A minibinder against D-aminoacyl-tRNA deacylase

The surface covered by the binder was an exposed β-strand and its neighbouring loops on D-aminoacyl-tRNA deacylase from Actinomycetes. All structures and binding outcomes described here were computed, and none came from an experiment.

Target sequence: MRAVVQRVSSASVTVDGTTVGAIDEPGLLVLVGVTHTDTPAEAARLAAKLWGLRILSGEKSCSDIGAPLLVVSQFTLYGDTRKGRRPTWQAAAPGPVAEPLVEAVCAELRGLGAHVETGVFGADMKVGLTNDGPITLVLEI

Starting binder, 93 residues: SRDNMPDGERIMMLYNNPAGGEPPFTISMSLKREGDIIDVTIKVLDEEGDRVLLKGTASSYSEALELIQKRVDEVENPEVKKSMQELLEDLKS

Predicted structure:
């Protein structure tokens, strides 16, 4: 399971001109990609790592200050561009496998006490953010 | 007008997941202000690979939007062009 994590002062997801998820305060935007071998155990480990990640202002975590997370599924995180210019997506899990695991990340975060906003799985999503730093991390679980 | 944009980076991204067997693409547009300079970047990931469509500078938010519009007008792929135009409209708000 992969995540791209960005420290933000605000972020939002829009589908067909409608905002479906947003955070309007300092927090994390999290893009999540799922691979074929992922299980609920990977979702739980990613959630715990995101909750305790000390990249907010003053080396604080979301758990330290109650900061929100906006979690968006993104299968392109398993894109492979090493074989020329055309990407391949073979390492990305199919939608019926990926959707429950992205939901599991959100459920685990909420179980830890997080405020979690989400996109719409499989939709054409516009993601707007203001990066605070900028800080961007890539996590592999 | 957002000509008084504070220091920081504003990013708009589109993740296109076509249902009809067409290849997916992603677009990002970044405006990063550091003092009197706004760095403007457009990136695309599509069938042609991961590439930078624009890397430039502007002295105002309005000038940054004009640079983006000029680049959007040069895009030949109609689906990418349409999506870039949508992101640009969102940057105006």
């Amino acid at each position: 399971m992969r995540a791209v994590v960005q420290r933000v002062s605000s972020a939002s997801v829009t589908v067909d001109g409608t905002t479906v998820g947003a955070i309007d305060e300092p927090g994390l935007l999290v893009l999540v990609g799922v691979t074929h071998t992922d299980t609920p155990a990977e979702a739980a480990r990613l959630a715990a790592k995101l909750w305790g990640l000390r990249i907010l202002s003053g080396e604080k975590s979301c758990s330290d200050i109650g900061a929100p997370l906006l979690v968006v599924s993104q299968f392109t995180l398993y894109g492979d561009t090493r074989k020329g210019r055309r990407p391949t997506w073979q390492a990305a899990a199919p939608g019926p496998v990926a959707e429950p695991l992205v939901e599991a990340v959100c459920a685990e975060l909420r179980g830890l006490g997080a405020h979690v906003e989400t996109g719409v799985f499989g939709a054409d999503m516009k993601v707007g953010l203001t990066n605070d730093g900028p800080i961007t991390l890539v996590l592999e679980i | 007008s957002r000509d008084n944009m504070p220091d920081g980076e504003r990013i708009m991204m589109l993740y296109n997941n076509p249902a009809g067997g067409e290849p997916p693409f992603t677009i990002s547009m970044s405006l990063k202000r550091e003092g009197d300079i706004i760095d403007v970047t457009i990136k695309v990931l599509d069938e042609e690979g991961d590439r930078v469509l624009l890397k430039g500078t502007a002295s105002s938010y309005s000038e940054a939007l004009e640079l983006i519009q000029k680049r959007v007008d040069e895009v030949e792929n109609p689906e990418v062009k349409k999506s870039m135009q949508e992101l640009l409209e969102d940057l105006k708000s």

The binder's first strand paired with the target's, its E9, I11, M13 and Y15 making backbone hydrogen bonds to target N131, L129, V127 and M125, respectively. Binder P24 packed against target F75 and W89, binder L45 lay on target P87 and W89, and binder E47 and D90 formed salt bridges with target R86 and K126. Each round edited the best binder so far, the incumbent, and was compared with it.

Round 1, I11M/E86R, was predicted to impair binding. In the first strand, I11 had packed on target L129, while E86, in the second helix, only grazed target K126. The variant could not be placed reliably. Losing a β-branched residue suited to strands, or bringing a positive charge near lysine, could have been responsible.

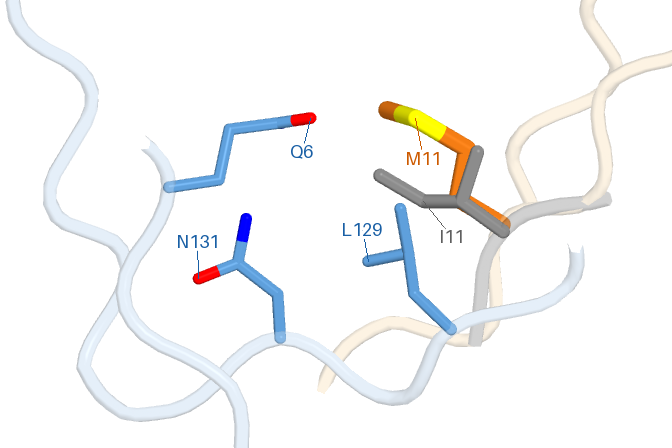
I11M near target Q6, L129 and N131, with the old side chain gray, the new one orange and target residues blue. Each close-up shows one of several predicted models, with close polar atoms joined by dashes; the text follows the consensus of the predictions, so the two can differ.

In round 2, M12Q ranked lower. Binder M12 had lain over target G128, and with glutamine the binding geometry became uncertain. Glycine leaves room for a partner's side chain, and a nonpolar one probably covered that spot better than an amide.

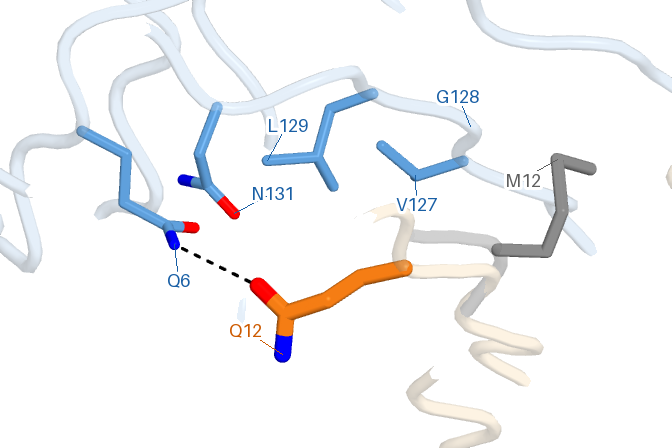
M12Q with target V127, G128 and L129.

M12E/L45V gave a predicted loss in round 3, again without a dependable pose. A charge over target G128 may have been costly to bury, but valine also shortened the third-strand side chain that had reached target P87 and W89.

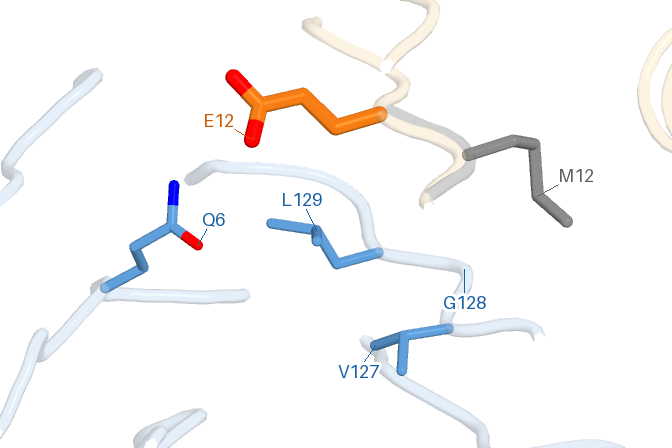
M12E, laid onto the earlier design's pose, near target V127, G128 and L129.

With Y15A/Y61F in round 4, predicted affinity fell and no clear complex emerged. The binder's Y15 ring had packed against target L31, Q74 and V127, which alanine could hardly reach. That seemed the likelier cause, since Y61, in the first helix, had no lasting target contact.

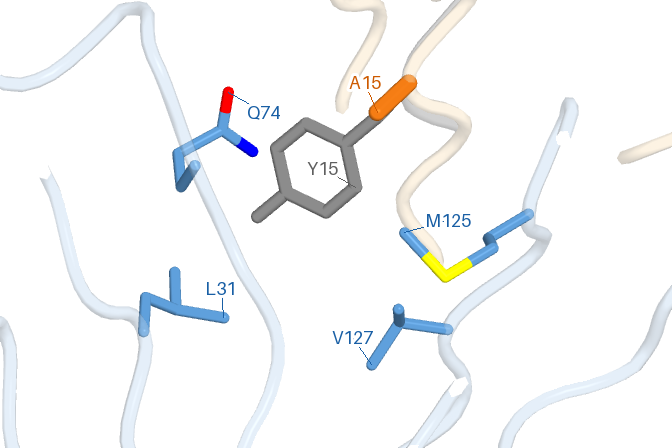
Y15A with target L31, Q74, M125 and V127.

Round 5 brought N17W/D46F, predicted to weaken binding. Binder loop residue N17 had hydrogen-bonded to the backbone of target A123 and, through its own backbone, to target D124. D46, in the third strand, merely brushed target P87. The pose was unresolved, perhaps because large rings suited these positions poorly.

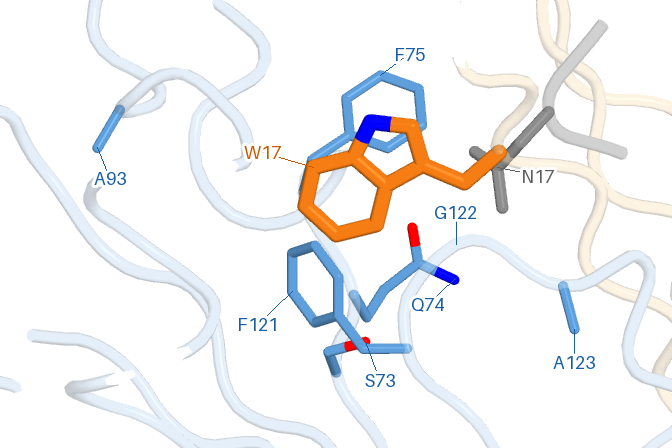
N17W near target F75, G122 and A123.

R10E/L87V left predicted binding about level in round 6. Binder position 10 remained marginal to the interface, while valine in the second helix gave up leucine's packing on target K126. The pose shifted, and binder E9 and I11 lost their pairing with target N131 and L129. The contacts did not explain why this cost so little.

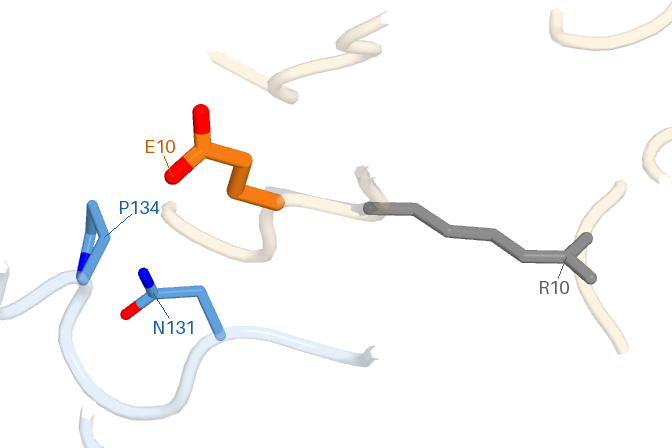
R10E near target N131 and P134, with the old binder laid onto the new pose.

In round 7, E9M/N17R also ranked about the same. Both positions exchanged hydrogen bonds for packing, M9 on target T130 and R17 on target D124. This end of the binder strand slipped by one residue, so that R10 paired with target N131 and M12 left target G128 for L129. The new pairing may have compensated for the old.

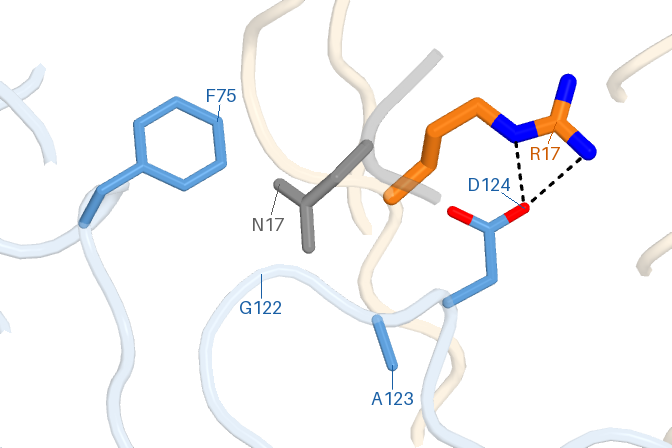
N17R with target F75, G122, A123 and D124.

Round 8, E9I/Y15R, was predicted to impair binding and yielded no trustworthy pose. Binder E9 had bonded to target N131 through its backbone, which isoleucine could in principle do too. Suspicion therefore fell on arginine, which replaced a ring with a charge beside the nonpolar target residues L31 and V127.

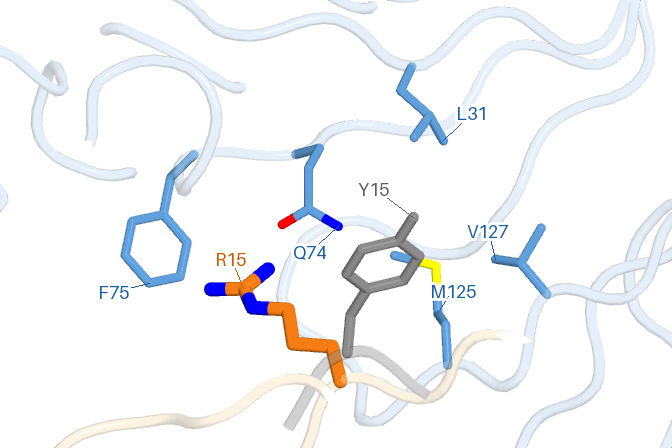
Y15R near target L31, Q74 and V127.

L14F/E34K produced a large predicted gain in round 9 and became the incumbent. In the first strand, L14 had packed on target K126 alone, whereas F14 spanned target D124 and K126, and binder N17 gained packing on target G122. A flat ring can rest along the hydrocarbon portion of a lysine, which plausibly helped. Position 34, in the second strand, held no steady target contact, though an indirect contribution could not be excluded.

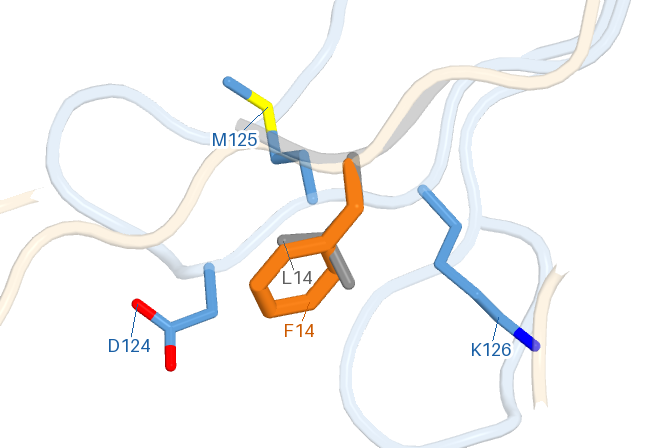
L14F with target D124, M125 and K126.

In round 10, Y15F ranked far lower, with no convincing pose. Tyrosine in the incumbent had packed on target Q74 and V127 and paired with target M125. The edit removed only a hydroxyl, for which no hydrogen bond had been seen, so the contacts offered no explanation.

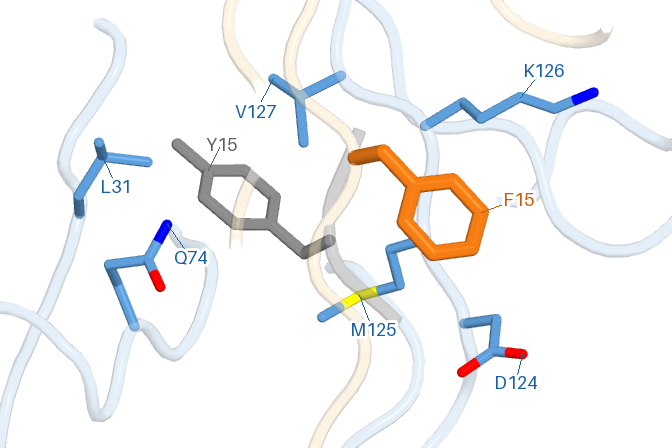
Y15F near target L31, Q74, M125 and V127.

D39T/G56E made little difference to predicted binding in round 11. These positions, in the binder's third and fourth strands, had no steady target contact before or after, and the incumbent stayed.

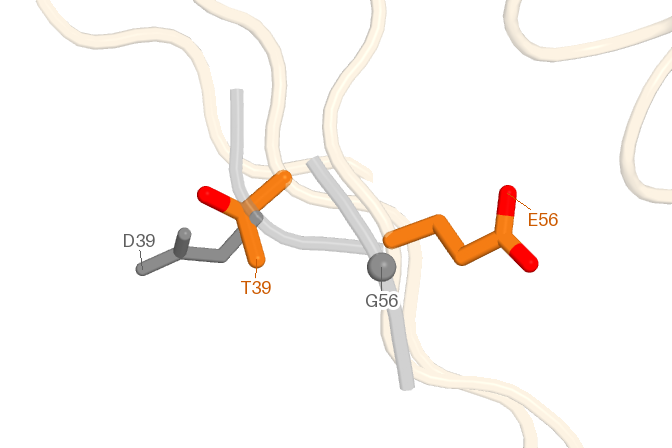
D39T and G56E, with no target residue close enough to draw.

Round 12, D39T/E74K, was predicted to strengthen binding, and both edits were carried forward. Neither position 39 nor position 74, in the binder's first helix, engaged the target steadily. The pair made the binder less negative and may have acted through its charge or fold, but the contacts did not show how.

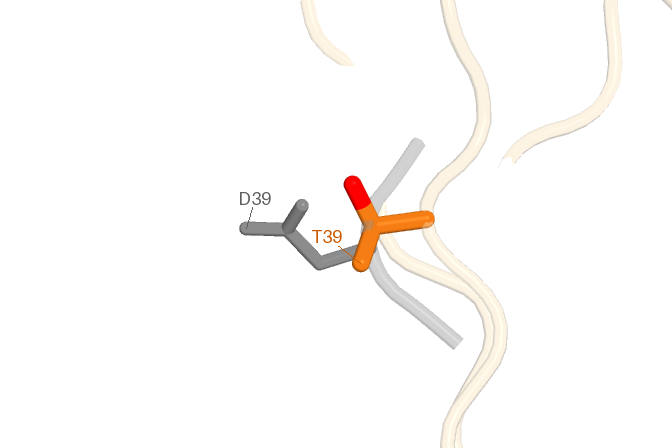
D39T, with no target residue near enough to be shown.

With Y15I in round 13, predicted affinity hardly moved, and the edit was not kept. Isoleucine retained the backbone bond to target M125 and the packing on target Q74 but lost target V127, while binder N16 gained a hydrogen bond to target D124. A ring was apparently not essential here.

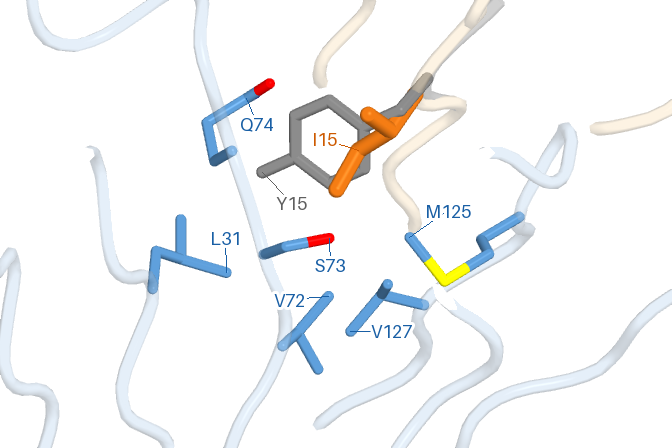
Y15I with target L31, Q74, M125 and V127.

F14R/E48K led to a large predicted loss in round 14, leaving the binder's placement in doubt. Arginine replaced the ring over target D124 and K126, and lysine replaced a loop glutamate that just reached target R85. Each put a positive charge near another, so either might have been repelled.

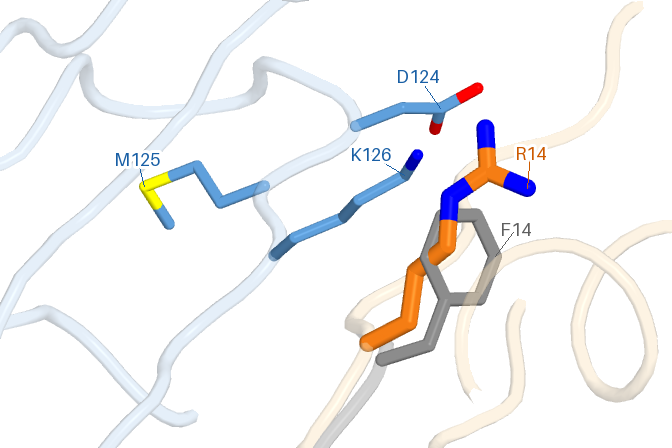
F14R near target D124, M125 and K126.

In round 15, E47Y was predicted to weaken binding sharply. Tyrosine still packed on target R86, but the salt bridge was gone, as was the backbone bond from binder G49 to target R85. The charge pair had probably held the two loops together in a way that packing could not.

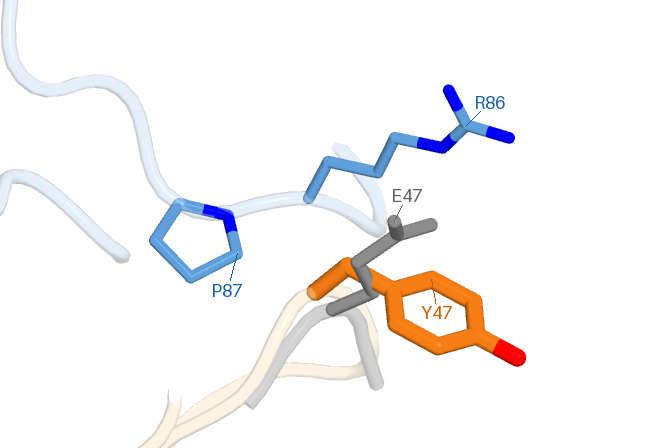
E47Y with target R86 and P87.

Round 16, N16M/L87I, ranked far lower and gave no settled pose. Binder N16, in the first strand, had lightly touched target D124, and L87 had packed on target K126. Lost polarity or altered branching might have mattered, although the earlier tolerance of valine at 87 argued against a strict need for leucine.

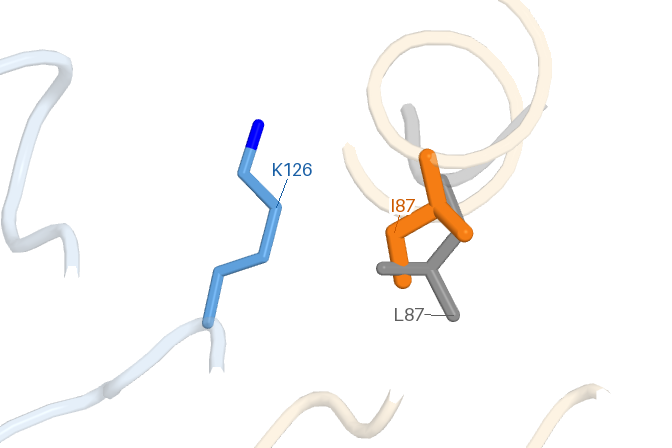
L87I beside target K126.

Y15F, tried again in round 17, was predicted to improve binding and joined the incumbent. Phenylalanine kept tyrosine's contacts with target Q74, V127 and M125 and added packing on target L31, as might suit a wholly nonpolar ring. Yet the same edit had ranked far lower in round 10, and only D39T/E74K distinguished the two backgrounds. Its benefit therefore depended on context or reflected variability in the predictions.

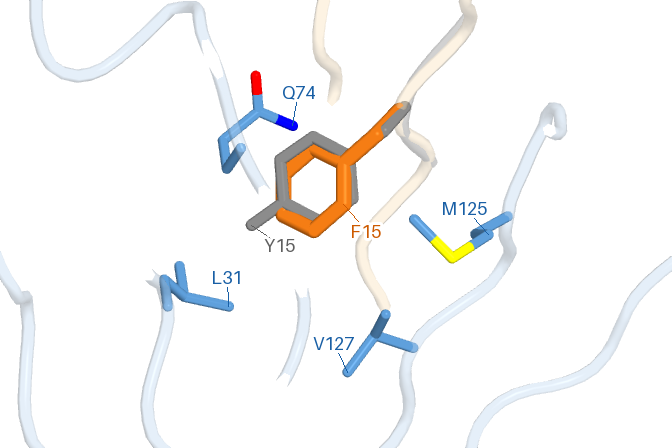
Y15F with target L31, Q74, M125 and V127.

In round 18, F14M caused a steep fall in predicted affinity, and the complex became ill-defined. Methionine is nonpolar but flexible, and presumably could not cover target D124 and K126 as the ring had. This single edit supported the value of F14 in the incumbent.

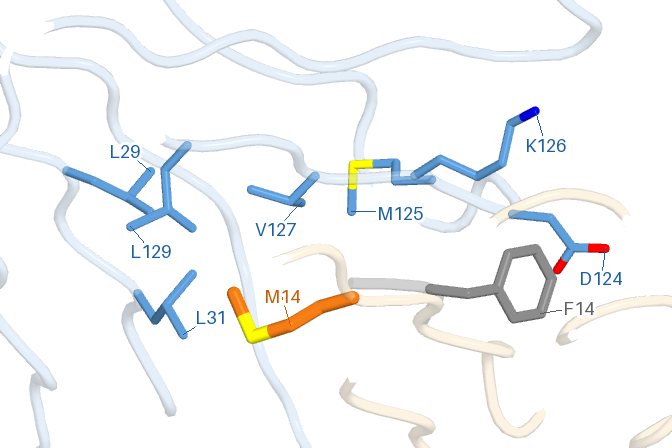
F14M near target D124, K126 and V127.

R10Q ranked far lower in round 19, with no reliable pose. Binder R10 by then packed on target T130, and glutamine may have been too short to do so. Glutamate had been tolerated in round 6, when this contact was slight and the pose shifted, so any need for arginine seemed specific to this background.

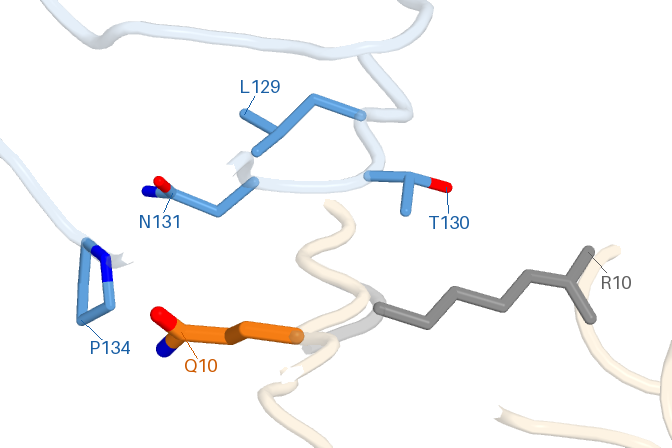
R10Q near target L129, T130 and N131.

The best design overall came from round 17 and carried L14F/Y15F/E34K/D39T/E74K. It ranked far higher than the start and had a confidently modelled interface, which also included binder T26 packing on target T76.

Final binder: SRDNMPDGERIMMFFNNPAGGEPPFTISMSLKRKGDIITVTIKVLDEEGDRVLLKGTASSYSEALELIQKRVDKVENPEVKKSMQELLEDLKS

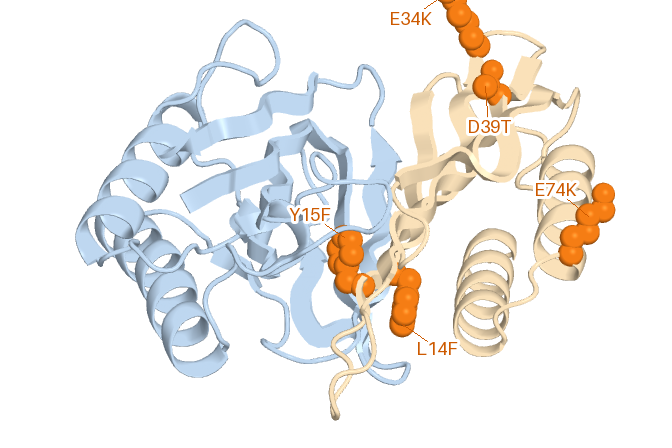
The final complex, with the target pale blue, the binder pale orange and side chains that differ from the start as orange spheres.

Taken together, the predictions favored a binder strand paired along target M125 to N131, with nonpolar I11, M12 and M13 over target L129, G128 and V127. They favored an aromatic ring at binder position 14, across target D124 and K126, and a sizeable hydrophobic residue at 15, toward target L31, Q74 and V127, though phenylalanine's advantage there was uncertain. Around the strand, they favored glutamate at binder 47 for target R86 and, in the final background, arginine at binder 10 on target T130. Binder P24 and L45 on target W89, and L87 and D90 on target K126, persisted but were never tested alone. The edits to avoid, on these predictions, were those that put a polar residue at 12, gave up the ring at 14 or removed the charge at 47, and, on the weaker evidence of paired edits, those that made position 15 tiny or charged.